Designing a minibinder against a bacterial acetyltransferase

This site mixes greasy side chains with polar groups and exposed backbone, spread across helices and loops. The chemical problem is to cover the nonpolar surface without crowding it or stranding polar atoms that would otherwise bond to water.

The target is a bacterial acetyltransferase, possibly a single domain of it: MFMKDKRSGNLIRVDELSKLASPHETSVAGHRQAGEEEQDREAFDKSDLTFPSGEALPRCWVDASYQLRQRTG

The 91-residue starting binder, which is the first running best: GRKLKAIRVRREKDGATMTAIVPEKNYEILKKYKDYPIVGAVYREGGYVYLVLNINLPDGEVIVIQARVIKEPEELRYSDPFDVEIEEIEQ

Folding the sequences together gives this model.
Amino acid sequence: MFMKDKRSGNLIRVDELSKLASPHETSVAGHRQAGEEEQDREAFDKSDLTFPSGEALPRCWVDASYQLRQRTG
Amino acid sequence: GRKLKAIRVRREKDGATMTAIVPEKNYEILKKYKDYPIVGAVYREGGYVYLVLNINLPDGEVIVIQARVIKEPEELRYSDPFDVEIEEIEQ
């Protein structure tokens, strides 16, 4: 699964979706694609990641207090 | 694992439904926890549409399940999270 590091524009091959999608994980392991080479495994802060399109991660993946069932009060 | 199961998922805000498949082990997890709050988000990769389900447990734990969407409503919009109900768990 590929994400993008918004600072560099590099694609990141993410190892585990469960950590990427869990709001309790602030980072995820992956492999940077730099210079047409895949780099060694490292940790990435999710605040630096977007989808390859540039779209932000869903709030339910990054905010443990996020609750859609509480509609606008 | 090796056996895939179909689930039917309803987006609560408008009633739109989709059919997705999961490994049998994940199907059993959904069956066990389907009455807890579940938030879905979809993404597209490699020509496929995926549904990621976050099951919110009372102690604050979140279980993450990935499903592959095989029947989507005509007007499914991607990217925004939505509350879901697992409507039908079969086969």
């Amino acid at each position: 699964m590929f994400m993008k590091d918004k600072r560099s524009g590099n694609l990141i091959r993410v190892d585990e979706l469960s950590k990427l999608a869990s709001p309790h994980e602030t980072s995820v392991a992956g492999h940077r694609q730099a210079g047409e080479e895949e780099q060694d495994r490292e940790a990435f802060d999710k605040s630096d990641l977007t989808f390859p399109s540039g779209e932000a991660l869903p709030r339910c993946w990054v905010d443990a207090s996020y609750q859609l069932r509480q509609r606008t009060g | 694992g090796r056996k895939l199961k179909a689930i039917r998922v309803r987006r609560e805000k408008d009633g739109a439904t989709m059919t997705a498949i999961v490994p049998e082990k994940n199907y059993e997890i959904l069956k066990k926890y389907k009455d807890y709050p579940i938030v879905g988000a979809v993404y597209r990769e490699g020509g496929y549409v995926y549904l990621v389900l976050n099951i919110n447990l009372p102690d604050g734990e979140v279980i993450v399940i990935q499903a592959r969407v095989i029947k989507e409503p005509e007007e499914l919009r991607y990217s925004d999270p939505f509350d879901v109900e697992i409507e039908e768990i079969e086969q």

All structures and outcomes here come from computational prediction, and real binding may differ. Every replacement is in the binder, and each candidate is built from and compared with the running best.

1. Q: How does Val52→Gly/Ser79→Lys/Asp83→Glu fare? Val52 rests on target Leu17 and Trp61, Ser79 grazes target Glu55 and Pro58, and Asp83 has no stable partner. A: It ranks worse. Glu83 reaches target Gln70 and Lys79 only brushes Glu55, while Gly52 loses both nonpolar contacts. Removing the valine probably leaves a hydrophobic gap.

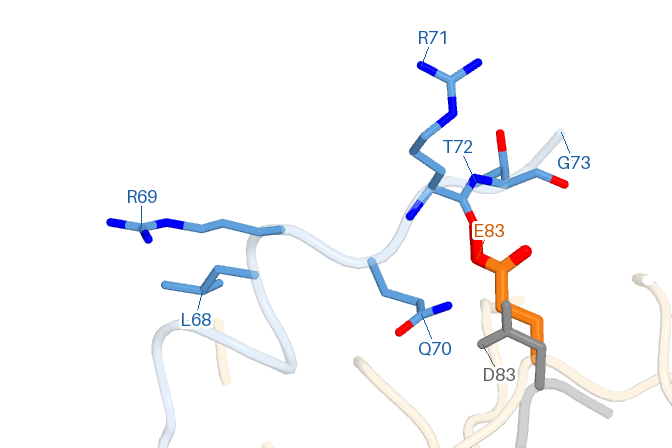
Asp83→Glu near target Gln70 and Arg71, with the old side chain gray, the new one orange and target residues blue. Only one of the repeated predictions is pictured each time, with dashes for its possible hydrogen bonds; a bond that most other predictions lack is treated as absent in the text.

2. Q: What follows from Tyr43→Asp/Asn54→Asp/Gln66→Val? Tyr43 covers target Met1 and Phe51, Asn54 hydrogen-bonds to the backbone of target Ala21 and Cys60, and Gln66 touches target Leu17. A: Predicted binding is far weaker, with no reliable placement of the binder. Aspartate plausibly suits neither position, since it puts charge beside greasy groups and lacks asparagine's hydrogen-bond donor.

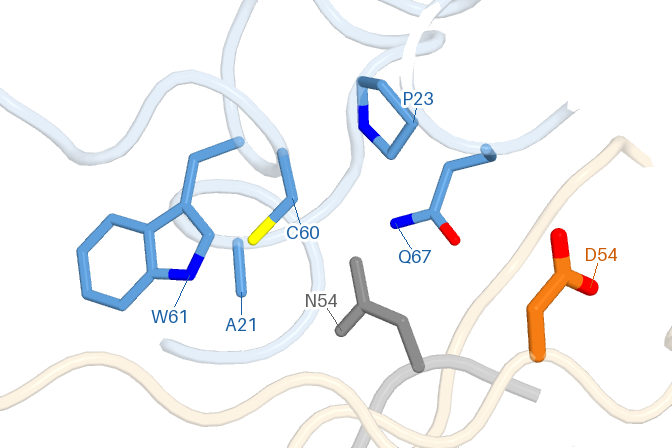
Asn54→Asp with target Ala21, Cys60 and Trp61.

3. Q: What about Tyr43→Glu/Val52→Ala/Pro81→Asn? Tyr43 and Val52 cover target Met1, Phe51, Leu17 and Trp61, while Pro81 lies against target Pro58, Cys60 and Tyr66. A: The candidate ranks far worse, and its binding position is uncertain. Reducing nonpolar cover in three places may be too much, though the individual effects cannot be separated.

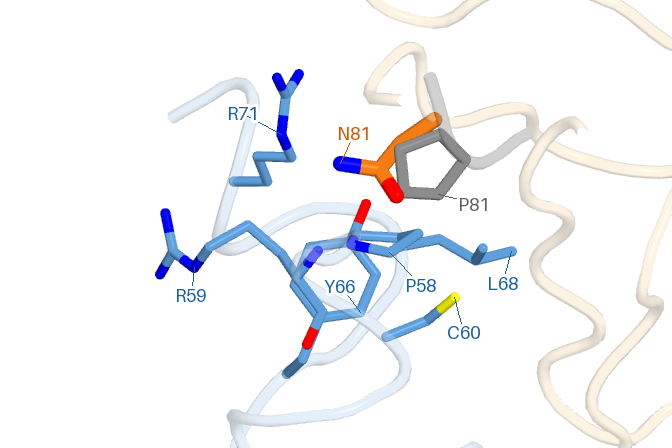
Pro81→Asn with target Pro58, Cys60 and Tyr66.

4. Q: How does Ile38→Glu/Tyr43→Phe/Pro81→Val compare? Ile38 has no lasting contact, Tyr43 meets target Met1 and Phe51, and Pro81 meets target Pro58, Cys60 and Tyr66. A: The modelled interaction gets weaker and the binder shifts. Glu38 touches target Cys60 and Tyr66 and hydrogen-bonds to Gln67, but Phe43 keeps only Met1 and Val81 disengages. Binder Glu45 also loses its bond to the target Phe2 backbone. The new contacts apparently do not repay the disruption.

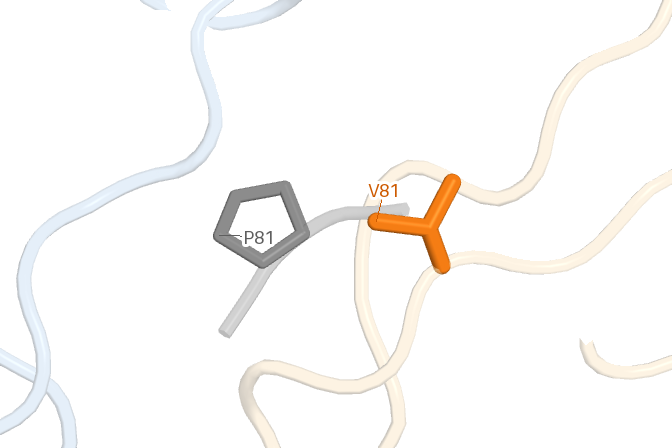
Pro81→Val, with the old binder overlaid on the new pose and no target residue near enough to draw.

5. Q: What happens with Ala41→Trp/Asn54→Ile/Ser79→Tyr? Ala41 sits against target Pro58, Asn54 bonds to the target backbone, and Ser79 skims target Glu55 and Pro58. A: The set is predicted to be highly damaging, and no dependable complex emerges. Tryptophan may be too bulky for an alanine's space, and isoleucine cannot make Asn54's side-chain hydrogen bonds.

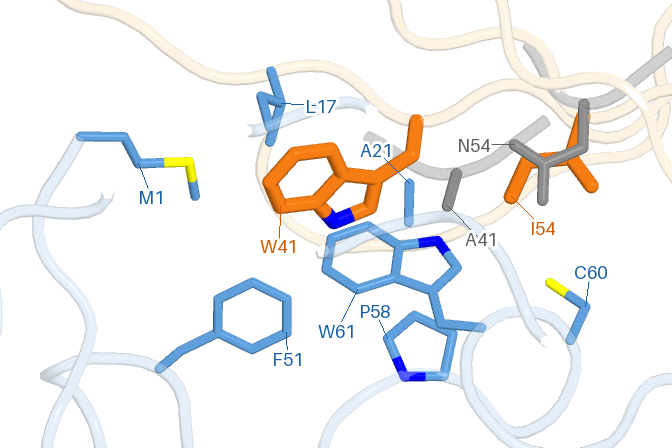
Asn54→Ile and Ala41→Trp with target Ala21, Pro58, Cys60 and Trp61.

6. Q: Where does Tyr43→Phe/Asp83→Ile/Ile89→Val rank? Of the old residues, only Tyr43 has steady contacts, with target Met1 and Phe51. A: It ranks about the same, so the set is predicted to be tolerated but is not kept. Phe43 retains both partners and adds target Trp61, Ile83 touches target Leu68, and Val89 stays free. The ring at 43 seems to matter more than its hydroxyl.

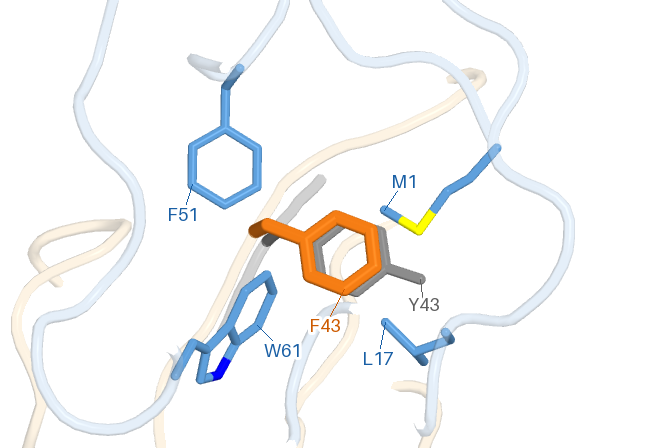
Tyr43→Phe with target Met1, Phe51 and Trp61.

7. Q: What does Tyr43→Lys/Phe82→Ala/Asp83→Asn do? Again, only Tyr43 holds the target, at Met1 and Phe51. A: Predicted binding is weaker. Lys43 still reaches both, Asn83 meets target Leu68, and Ala82 makes no contact. A flexible, charged chain may substitute poorly for a ring, or losing Phe82 may loosen the binder itself.

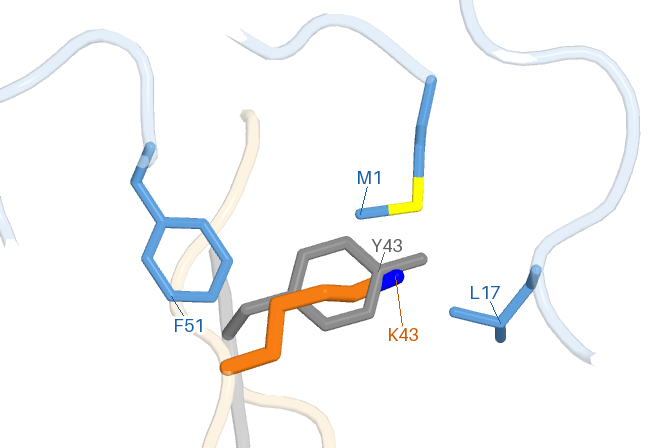
Tyr43→Lys with target Met1, Leu17 and Phe51.

8. Q: What comes of Glu12→Gln/Glu45→Asp/Asn54→Ser? Glu12 has no target partner. Glu45 touches target Met1 and bonds to the Phe2 backbone, while Asn54 bonds to the backbone of target Ala21 and Cys60. A: This candidate ranks worse. Gln12 and Asp45 make no stable contact, and Ser54 merely grazes Ala21. The shorter side chains at 45 and 54 probably cannot reach their backbone partners.

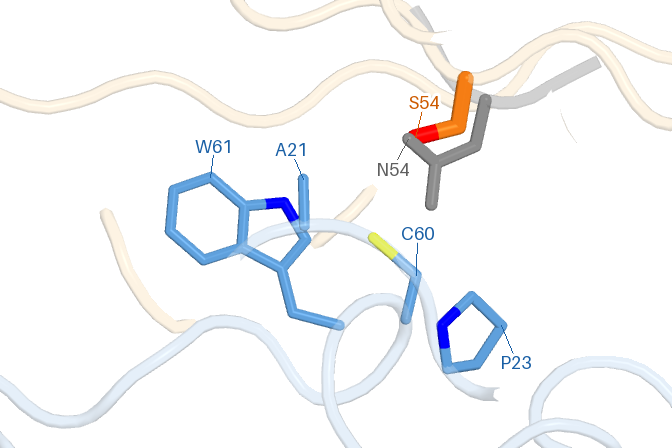
Asn54→Ser with target Ala21 and Cys60.

9. Q: How does Glu45→Leu/Ser79→Leu/Pro81→Gln perform? Glu45 holds target Met1 and Phe2, Ser79 brushes target Glu55 and Pro58, and Pro81 rests on target Pro58, Cys60 and Tyr66. A: The modelled interaction gets weaker. Leu79 meets target Phe51 and Glu55, and Gln81 keeps proline's contacts while bonding to the backbone of target Arg59 and Cys60. However, Leu45 detaches and binder Val52 loses target Leu17, which may outweigh those gains.

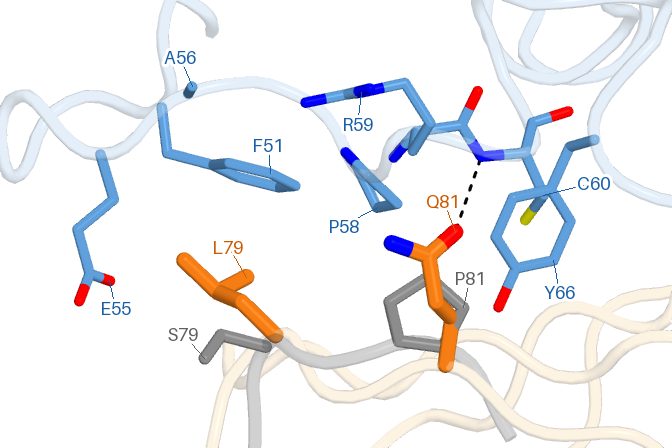
Pro81→Gln and Ser79→Leu with target Phe51, Glu55, Arg59 and Cys60.

10. Q: What is the effect of Asp59→Ser/Tyr78→Ile/Pro81→Ser? Asp59 and Tyr78 lack steady contacts, and loop residue Pro81 touches target Pro58, Cys60 and Tyr66. A: Predicted binding is stronger, and all three replacements enter the running best. Ser81 still touches Cys60 and Tyr66, hydrogen-bonds to the backbone of target Arg59 and Cys60, and bonds to Tyr66 through its own backbone. Ile78 meets target Phe51 and Glu55, binder Ser79 bonds to the target Ala56 backbone, and Ser59 stays free. A better-seated loop likely explains the gain, though no replacement is tested alone.

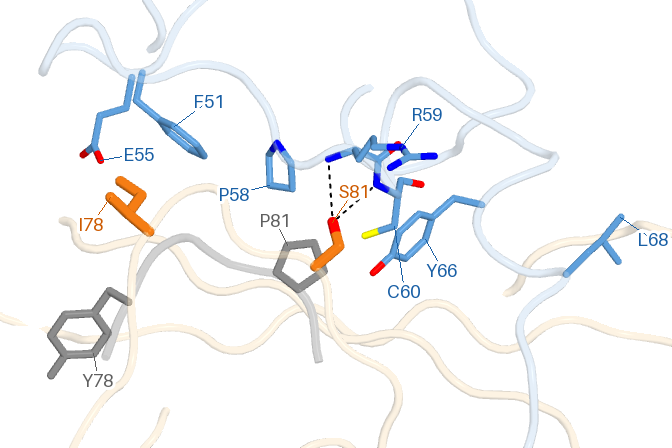
Pro81→Ser and Tyr78→Ile with target Phe51, Glu55, Arg59, Cys60 and Tyr66.

11. Q: What results from Ala41→Leu/Phe82→Tyr/Glu85→Lys? In the running best, Ala41 touches target Pro58 and Trp61, Phe82 grazes target Tyr66, and Glu85 forms a salt bridge with target Arg71. A: It ranks far worse. Leu41 adds target Phe51, but the binder moves, its Ile78 loses both partners, and neither Tyr82 nor Lys85 engages. Bulk at 41 and a positive charge in place of the arginine's partner are both plausible causes.

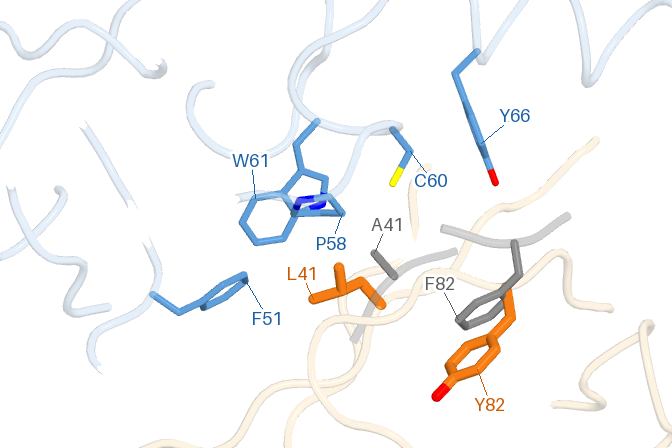
Ala41→Leu and Phe82→Tyr with target Phe51, Pro58, Trp61 and Tyr66.

12. Q: And Val64→Trp/Gln66→Tyr/Asp80→Met? Val64 lies against target Ser18 and Ala21, Gln66 touches target Leu17, and Asp80 skims target Pro58. A: Predicted binding is much weaker. Trp64 keeps only Ser18, Tyr66 of the binder makes no contact, and Met80 still only skims Pro58. Binder Val52 loses Leu17 and Glu45 loses its backbone bond. Large rings probably fit badly against this target helix.

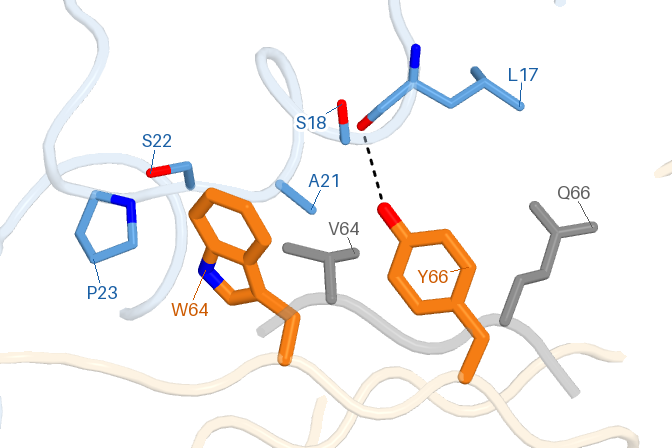
Val64→Trp and Gln66→Tyr with target Leu17, Ser18 and Ala21.

13. Q: How does Val39→Ala/Ile78→Glu/Ser81→Pro turn out? Val39 touches target Cys60, Tyr66 and Gln67, Ile78 meets target Phe51 and Glu55, and Ser81 bonds to target Arg59, Cys60 and Tyr66. A: The set is predicted to be damaging. Ala39 loses Gln67, while Glu78 keeps Phe51 and bonds to target Ser53. Pro81 packs much as it did originally, but the hydrogen bonds of Ser81 and Ser79 disappear. That is a likely cost, as proline has no donor to offer.

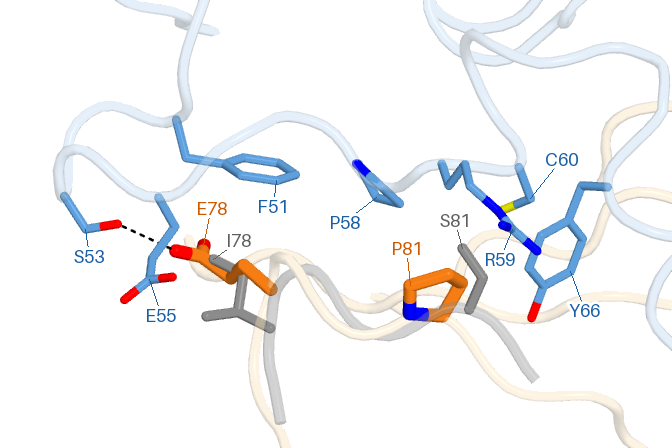
Ser81→Pro and Ile78→Glu with target Phe51, Ser53, Glu55, Cys60 and Tyr66.

14. Q: What does Val39→Ala/Ser79→Ala/Glu88→Leu bring? Val39 touches target Cys60, Tyr66 and Gln67, Ser79 bonds to the target Ala56 backbone, and Glu88 has no partner. A: It ranks better and becomes the running best, with all three replacements kept. Ala39 retains valine's contacts, Leu88 stays free, and Ala79 meets target Glu55 and Phe51, the latter lost by Ile78. Binder Pro37 reaches target Gln67, and the backbones of binder Ile38 and Phe82 bond to target Gln67 and Tyr66, respectively. Small side chains may allow a closer approach, although Ala39 does not ensure a gain, as candidate 13 shows.

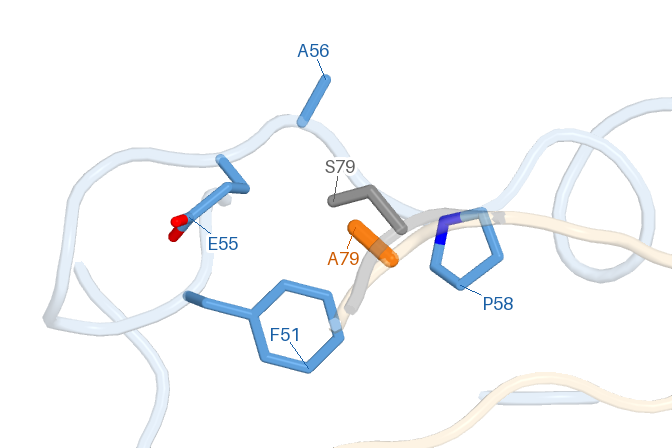
Ser79→Ala with target Phe51, Glu55 and Ala56.

15. Q: How does Asn54→Leu/Gln66→Asn/Ala79→Val rank? Asn54 bonds to the backbone of target Ala21 and Cys60, Gln66 touches target Leu17, and Ala79 meets target Phe51 and Glu55. A: It ranks worse. Each new residue keeps the same neighbours, but Leu54 touches them without hydrogen bonding. Nonpolar contact seems a poor exchange for satisfying the target's backbone.

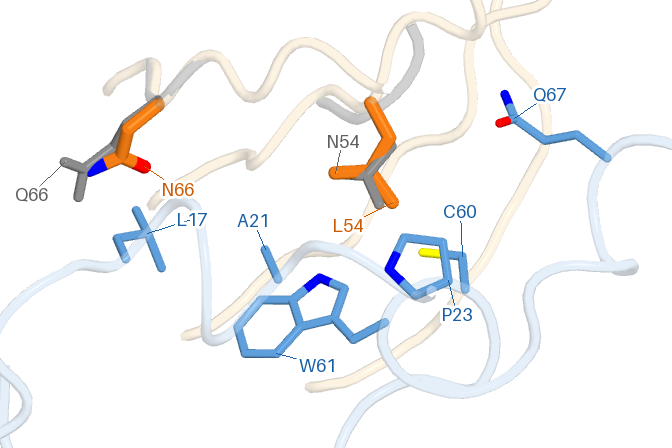
Asn54→Leu and Gln66→Asn with target Leu17, Ala21 and Cys60.

16. Q: What happens after Gly40→Ala/Ile78→Glu/Ala79→Ser? Gly40 brushes target Cys60, Ile78 touches target Glu55, and Ala79 meets target Phe51 and Glu55. A: The modelled interaction gets far weaker. Ala40 still only brushes Cys60, Ser79 gives up Phe51 but bonds to Glu55 through its backbone, and Glu78 reaches Phe51 while lying near the like-charged Glu55. Binder Pro37 and Ile38 lose target Gln67. Charge repulsion may contribute, as may the added methyl at 40.

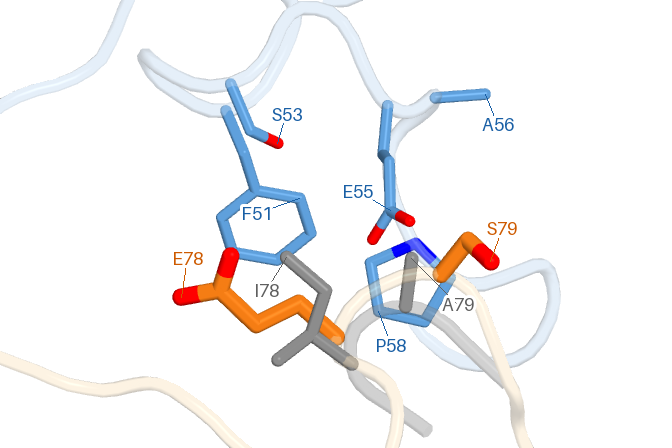
Ala79→Ser and Ile78→Glu with target Phe51, Ser53 and Glu55.

17. Q: What follows from Ala41→Met/Tyr43→Ala/Val64→Glu? Ala41 touches target Pro58, Tyr43 covers target Met1 and Phe51, and Val64 rests on target Ser18 and Ala21. A: Predicted binding is far weaker, and the binder cannot be placed with confidence. Crowding at 41, a missing ring at 43 and a charge at 64 could each be responsible.

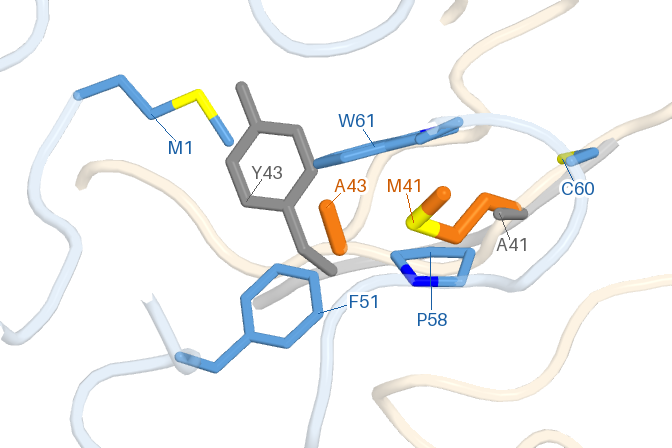
Ala41→Met and Tyr43→Ala, overlaid on the earlier design's pose, with target Met1, Phe51 and Pro58.

Candidate 14 is the best overall, ranking far better than the start with a confidently predicted interface. It carries Val39→Ala/Asp59→Ser/Tyr78→Ile/Ser79→Ala/Pro81→Ser/Glu88→Leu.

Its sequence: GRKLKAIRVRREKDGATMTAIVPEKNYEILKKYKDYPIAGAVYREGGYVYLVLNINLPSGEVIVIQARVIKEPEELRIADSFDVEIELIEQ

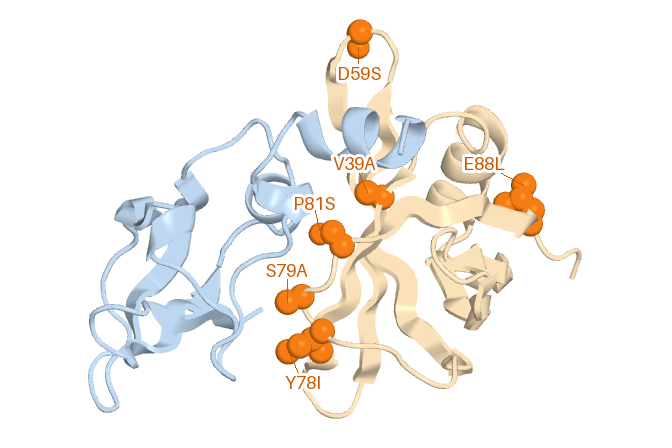
The final complex, with the target pale blue, the binder pale orange and the side chains that differ from the start as orange spheres.

What does this target want? Since replacements always come in groups, each preference is an inference. On the binder's strands, the predictions favor an aromatic ring at 43 over target Met1 and Phe51, valine at 52 against target Leu17 and Trp61, valine at 64 against target Ser18 and Ala21, and small residues at 39 to 41. They also favor polar side chains that reach the target backbone: Glu45 for Phe2, Asn54 for Ala21 and Cys60, and Ser81 for Arg59 and Cys60. In the binder's loop, Ile78 and Ala79 suit the surface around target Phe51 and Glu55.

The predictions disfavor bulk at binder positions 41 and 64, charge at 43, an acid at 78, charge reversal at 85, and shortened or nonpolar side chains at 45 and 54.